Side-chain substitutions in a minibinder against a Verrucomicrobiales toxin

The site on this toxin from Verrucomicrobiales posed a mixed chemical problem. Leucines and a tryptophan lay beside acidic helical side chains and a short strand, so a binder had to cover nonpolar surface without leaving nearby polar groups deprived of both water and bonding partners.

Target sequence: MTFRLSHAALEDLQSIDDYTVQTWDAEQADRYLAMIWATFERIAKHPTRWRIRADLHQDCRICFSGRHAILYRLQDGAIEIARVLHDAMDFPVHASDLFQGHE

Starting sequence of the 91-residue binder: QKSIEYLVSQFMFLIFLFMRKFRRKNGGKKEISSEEFRKLQKKALKMLRKKFPDEFEKLGSEEKLSRRLMKAAKEVAKAMGFDIFGDDDDQ

Predicted starting complex, target first:
């Protein structure tokens, strides 16, 4: 199965890259983003393996990678990566607009 | 069914990966010349063709796809905070 990144997820990844580069270094940012990307590929291979989070959105699933939660859904035979949120975040607060509308 | 939309999504990811690596090799600076940006787009398109040959074969013309990919690449660069400089950013 294939996956796509929402604009919000792209912004989340950029924020993670900025934070990790500023906090540690570029090499650690590379390894961390590569780990997250590998998790996207694992989701694509096993799209229904991870827990449903219907409390966030009825179609939402969650998969953790490092210190981040990947929020995704299955739609039209593909995977939509909606957000990549730090595990310390209050998911209901930061994910209140998951999969809403077209942009 | 919508081959163009699928290819655009996969292309956006390739551009994200290439821009991230470019930023790292460029001392962390979020700036790229139009010529270098075009080279990254060509590399990403070449890889996209290799990975999804059937999707490209279904297209009658690649002109519409090319316009969508250029727009998508600029959207990714903007989301990553890159400044694209040079003469041909409005093609």
């Amino acid at each position: 199965m294939t996956f796509r990144l929402s604009h919000a997820a792209l912004e989340d990844l950029q924020s993670i890259d900025d934070y990790t580069v500023q906090t540690w270094d570029a090499e650690q940012a590379d390894r961390y983003l590569a780990m997250i990307w590998a998790t996207f590929e694992r989701i694509a291979k096993h799209p229904t393996r991870w827990r449903i989070r219907a409390d966030l959105h009825q179609d939402c699933r969650i998969c953790f990678s490092g210190r981040h939660a990947i929020l995704y859904r299955l739609q039209d035979g593909a995977i939509e990566i909606a957000r990549v949120l730090h595990d310390a975040m209050d998911f209901p607060v930061h994910a209140s607009d998951l999969f809403q509308g077209h942009e | 069914q919508k081959s163009i939309e699928y290819l655009v999504s996969q292309f956006m990811f390739l551009i994200f990966l290439f821009m991230r690596k470019f930023r790292r090799k460029n001392g962390g600076k979020k700036e790229i010349s139009s010529e270098e940006f075009r080279k990254l787009q060509k590399k990403a398109l070449k890889m996209l063709r290799k990975k999804f040959p059937d999707e490209f074969e279904k297209l009658g013309s690649e002109e519409k796809l090319s316009r969508r990919l250029m727009k998508a690449a600029k959207e990714v660069a903007k989301a990553m905070g890159f400044d694209i400089f040079g003469d041909d950013d409005d093609q």

All structures and binding effects below were computational estimates, unconfirmed by experiment. Each variant was compared with the parent sequence, meaning the best design up to that point. Mutations always refer to the binder, and the toxin's residues are marked "target".

(1) Y6A/F13K replaced two aromatic residues in helix 1, whose contacts were unknown because the starting design could not be placed reliably on the target. In predicted binding, the advantage went to the variant, which became the parent. K13 lay against target W37 and formed a salt bridge with target E41, while A6 grazed target T2. Lysine plausibly suited an aromatic ring beside an acid, having both a hydrocarbon stem and a positive tip, but the two mutations were not tested separately.

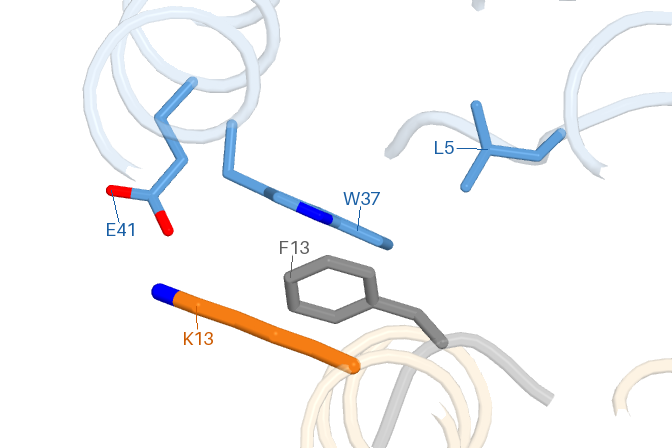
F13K near target L5, W37 and E41, with the old side chain in gray, the new one in orange and target residues in blue. The close-ups each come from a single predicted structure, whose polar contacts are dashed; the discussion ignores those that don't recur across predictions.

(2) E75Q removed the charge from a helix 4 residue in marginal contact with target L5, H7 and L10. Due to this mutation, the modelled interaction was severely undermined, and the parent was kept. No reliable binding mode remained. Because glutamine is close to glutamate in shape, the charge probably mattered, although the sparse contacts did not show why.

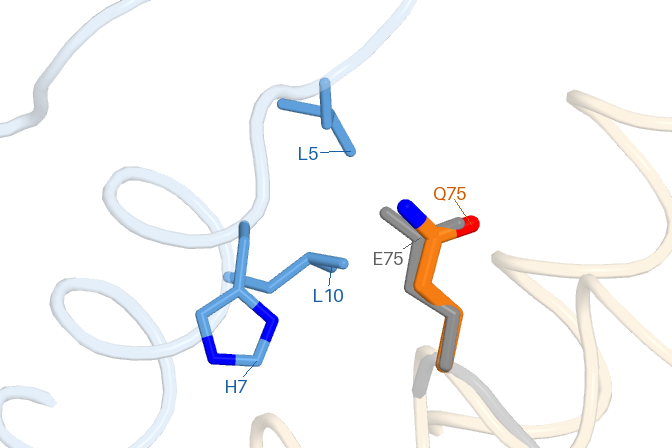
E75Q, overlaid on the parent pose, with target L5, H7 and L10.

(3) R20E/R23P altered two helix 1 arginines. R20 had rested against target D17, D30 and L33, pairing with both aspartates, and R23 had formed a salt bridge with target D18. With these mutations, predicted binding got far worse, and neither was retained. The variant had no dependable pose. Glutamate probably repelled the acidic patch and proline may have distorted the helix; either could have sufficed.

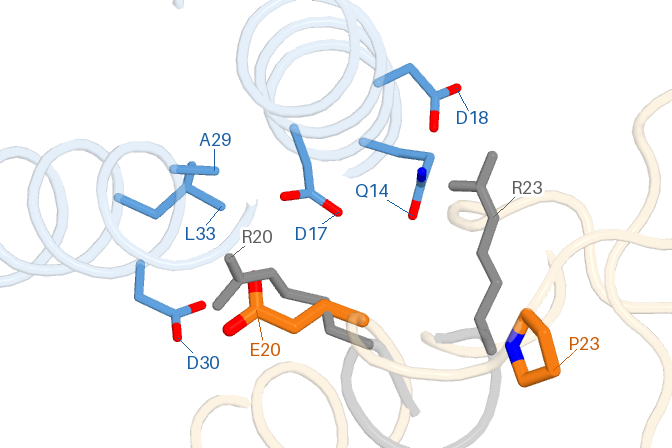
R20E/R23P, overlaid on the parent pose, with target Q14, D17, D18, A29, D30 and L33.

(4) M12Q put an amide in place of a helix 1 methionine that lay against target L10. The mutation improved predicted affinity and was carried forward. Q12 only brushed target R4 and L5, so its contacts did not readily explain the gain. A polar side chain may have been better accommodated beside the target strand.

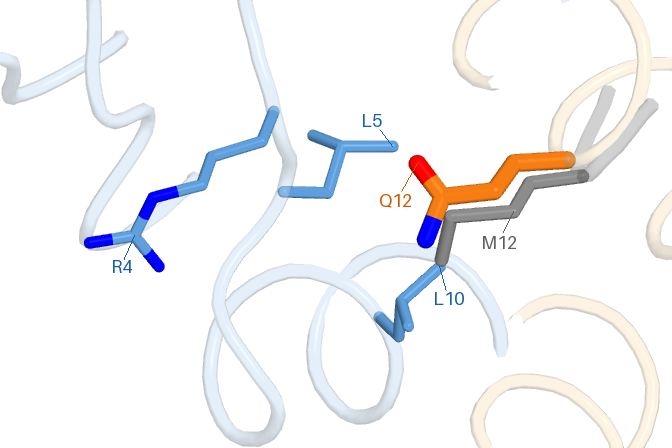
M12Q with target R4, L5 and L10.

(5) K13M/A79Q changed the lysine resting on target W37 and a helix 4 alanine seated against target H7 and L10. In computed binding, the parent sequence held a large advantage and was kept. The variant could not be positioned with confidence. Loss of positive charge near an acidic surface, or crowding at position 79, may have been responsible.

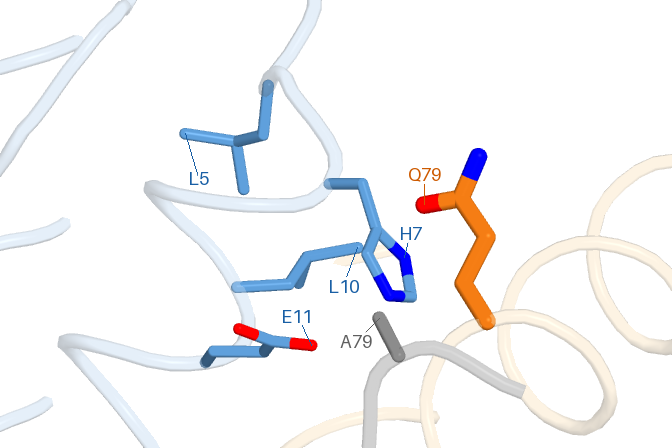
A79Q with target L5, H7, L10 and E11.

(6) Q12L/V76M replaced two residues making light contact, Q12 with target R4 and L5, and V76 of helix 4 with target L10. Owing to this pair, the predicted interaction was weakened, and the variant was dropped. The binder shifted, with L12 grazing target W37 and M76 grazing target L10 and W37. Binder E5 gained a hydrogen bond to the backbone of target M1, and M80 replaced A79 against target L10. These gains apparently did not offset the loss of the S9 hydrogen bond to the target F3 backbone and the R24 salt bridge to target D30.

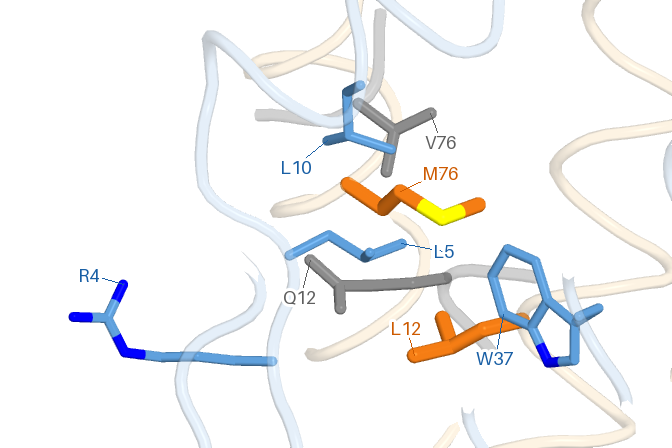
Q12L/V76M with target R4, L5, L10 and W37.

(7) Q1S/F16W changed the N-terminal loop residue, which had no persistent contact, and a helix 1 phenylalanine lying against target L13, Q14 and W37. Here predicted binding got better, and both mutations entered the parent. W16 covered target L13, D17, L33 and W37, while S1 remained unengaged. Q12 now met target L5 and hydrogen-bonded to its backbone, V76 settled against target L10, and R20 left target L33. The larger indole probably filled the nonpolar patch more fully, although its effect was not isolated.

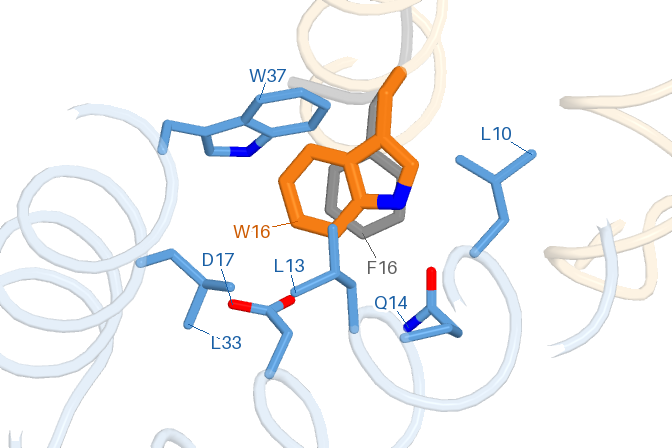
F16W with target L10, L13, Q14, D17, L33 and W37.

(8) Q12Y replaced the glutamine that bonded to the target L5 backbone and contacted target L5 and L10. It greatly weakened predicted affinity and was not adopted. Y12 merely skimmed target W37, and a regained salt bridge between K13 and target E41 did not compensate. Together with the methionine and leucine results, this suggested that the position favored a slender hydrogen-bonding side chain over nonpolar or aromatic bulk.

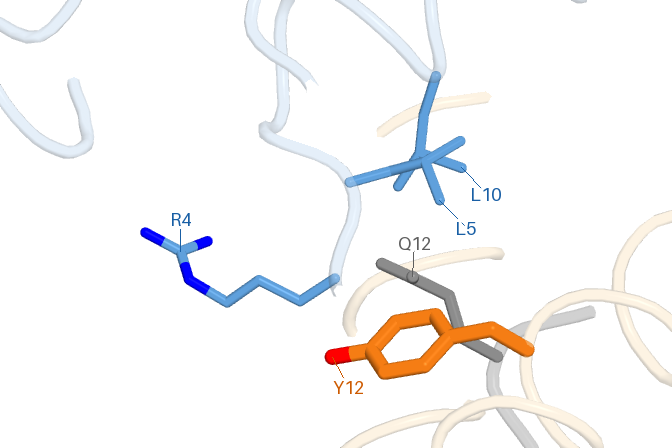
Q12Y with target R4, L5 and L10.

(9) K13E/A79Y reversed the charge beside target W37 and enlarged the alanine facing target H7 and L10. The computed comparison strongly favored the parent sequence, which remained in place. No credible pose was obtained. Glutamate may have been repelled by target E41, and tyrosine may not have fitted. As in variant 5, the two positions could not be disentangled.

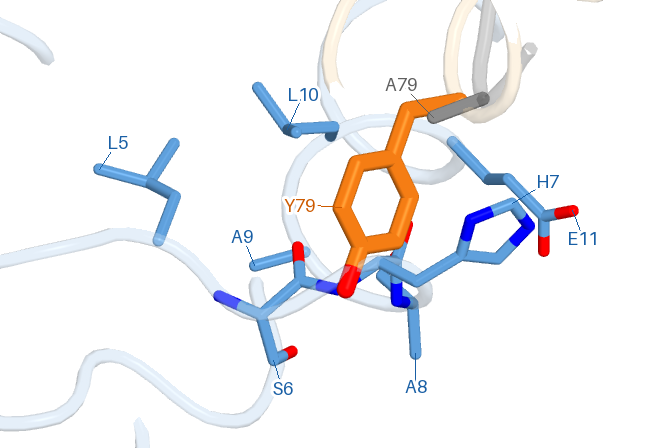
A79Y, overlaid on the parent pose, with target residues L5 through E11.

(10) V76D/M80N made two helix 4 residues polar; V76 had leaned on target L10, and M80 had brushed target Q14. The predicted interaction was essentially undisturbed, and the parent was kept. D76 hydrogen-bonded to target H7 and N80 to that residue's backbone, and both contacted target L10, as did W16. However, S9 lost its bond to target F3, W16 left target D17, and A79 left target L10. Gains and losses appeared to cancel.

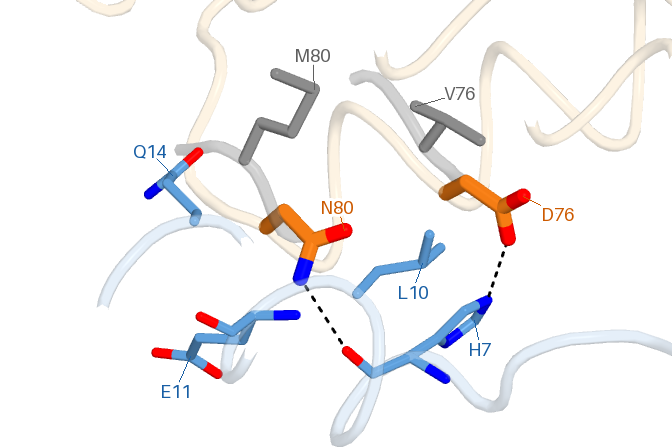
V76D/M80N with target H7, L10, E11 and Q14.

(11) K58A shortened a helix 3 lysine that had no lasting contact with the target. Modelled binding got better, and the mutation was retained. A58 made no lasting contact either, so the interface offered no explanation. The high helix propensity of alanine may have helped the binder's own fold.

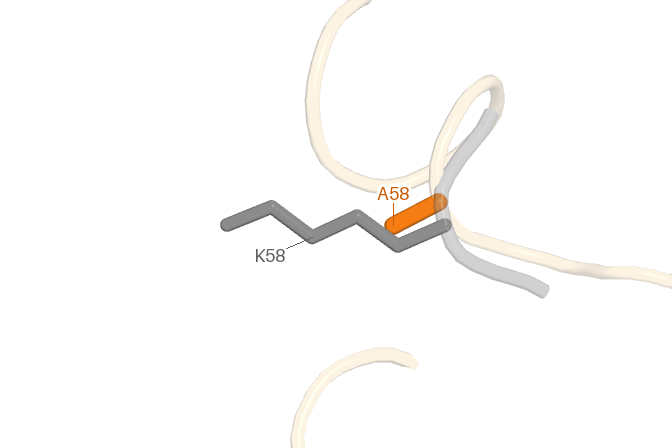
K58A, with no target residue near enough to be drawn.

(12) E75T placed a short, branched, neutral residue where glutamate had grazed target H7. It sharply reduced expected affinity and was discarded. T75 lightly touched target H7 and L10, and R20 gained packing against target D30, but Q12 no longer packed against target L5. As with E75Q, loss of the carboxylate was a plausible cause.

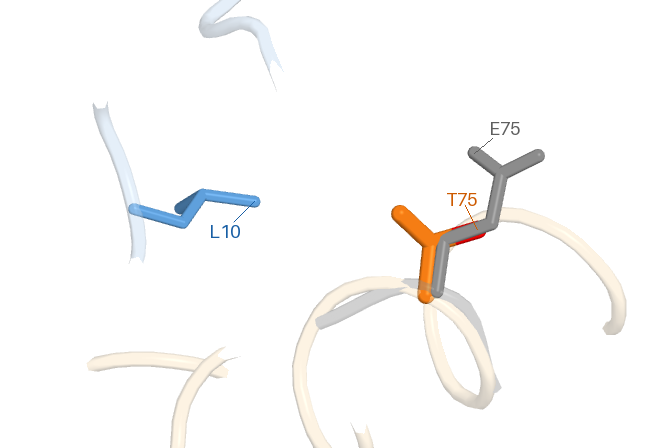
E75T with target L10.

(13) E75K reversed the charge of the same glutamate at the edge of target H7. In predicted binding, the advantage lay with the parent by a wide margin, and E75 stayed. K75 rested on target L10, but Q12 lost its backbone hydrogen bond and its packing with target L5 and L10. All three substitutions thus pointed to a role for the negative charge, perhaps an indirect one in positioning the binder.

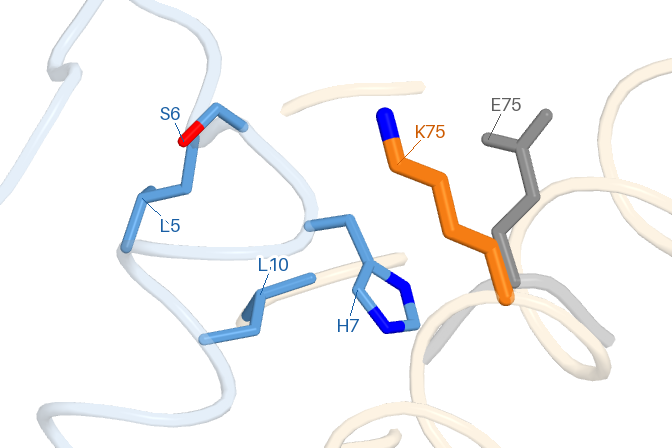
E75K with target L5, S6, H7 and L10.

(14) A72V enlarged a helix 4 alanine that made no regular contact with the target. Due to this mutation, the computed interaction was reinforced, and the variant became the parent. V72 was likewise unengaged, leaving the gain unexplained by contacts. Tighter packing within the binder was one possibility.

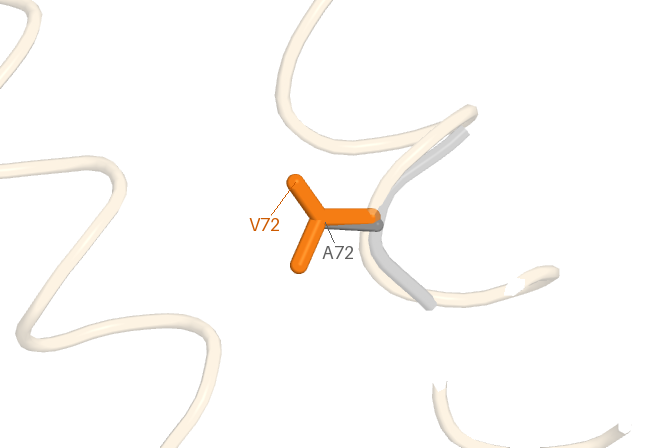
A72V, with no target residue near enough to be drawn.

(15) Q10K/R23M changed two helix 1 residues, of which Q10 had hydrogen-bonded to target E41 and R23 had paired with target D18. Predicted binding stayed about where it was, and the parent was retained. K10 formed a salt bridge with target E41, while M23 only skimmed target Q14, D17 and D18. Binder K30 reached target Q14 and D18, K78 met target H7, and Q12 and W16 lost packing against target L10. By taking over the salt bridge to target D18, K30 may have cushioned the loss of R23.

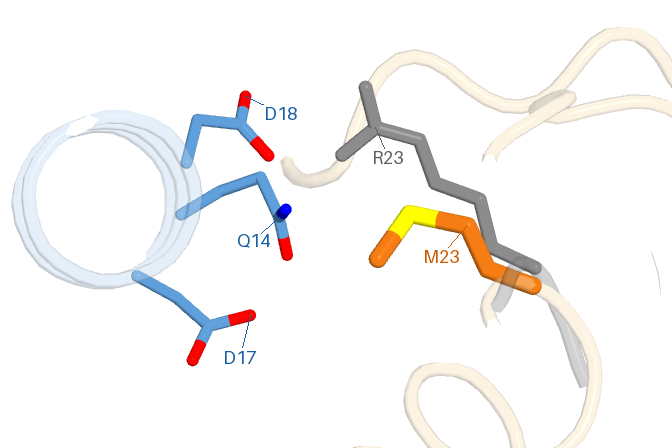
R23M with target Q14, D17 and D18.

(16) S9M/W16V replaced the helix 1 serine bonded to the target F3 backbone and the tryptophan spanning target L10, L13, L33 and W37. The pair greatly weakened predicted affinity and was rejected. M9 lay against target T2 and F3 without the hydrogen bond, and V16 reached only target W37. R20 gained contact with target L33, but Q12 lost its bond to target L5 and its contact with target L10. Poorer coverage of the nonpolar patch and lost backbone bonds probably both contributed.

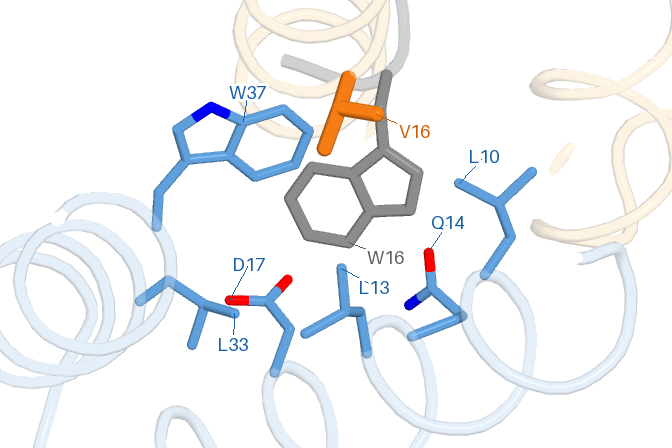
W16V with target L10, L13, Q14, D17, L33 and W37.

The best design overall was variant 14, carrying Q1S/Y6A/M12Q/F13K/F16W/K58A/A72V. It had a confidently modelled interface and was predicted to bind far better than the starting design.

Final sequence: SKSIEALVSQFQKLIWLFMRKFRRKNGGKKEISSEEFRKLQKKALKMLRKKFPDEFEALGSEEKLSRRLMKVAKEVAKAMGFDIFGDDDDQ

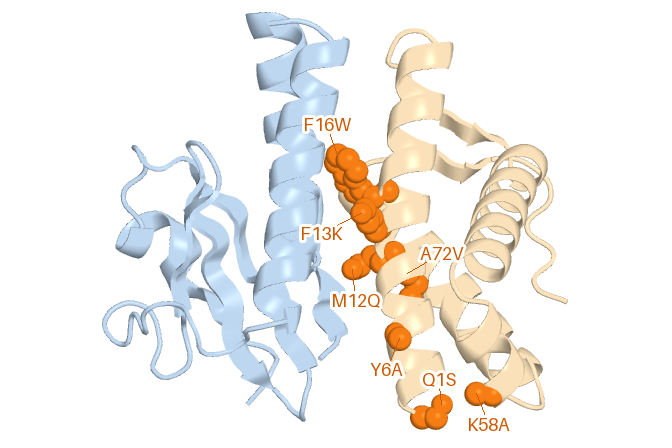
The whole final complex, with the target in pale blue, the binder in pale orange and side chains that differ from the start as orange spheres.

Taken together, the predictions favored an interface carried mainly by helix 1. At its center, a large aromatic residue at position 16 covered target L10, L13, L33 and W37, with K13 alongside target W37. Modestly sized polar residues, S9 and Q12, bonded to the backbone of the target strand, and Q10 bonded to target E41. Positive side chains at 20, 23 and 24 complemented target D17, D18 and D30, although R23 appeared replaceable in one combination. On helix 4, the predictions favored a small residue at 79 against target H7 and L10, and glutamate at 75 despite its scant contacts, while positions 76 and 80 tolerated a polar pair. Away from the interface, A58 and V72 were preferred. The clearest changes to avoid were replacement of E75 and aromatic bulk at 12. Paired mutations also argued, less directly, against acids at 13 or 20, proline at 23, larger residues at 9 or 79, and a small one at 16.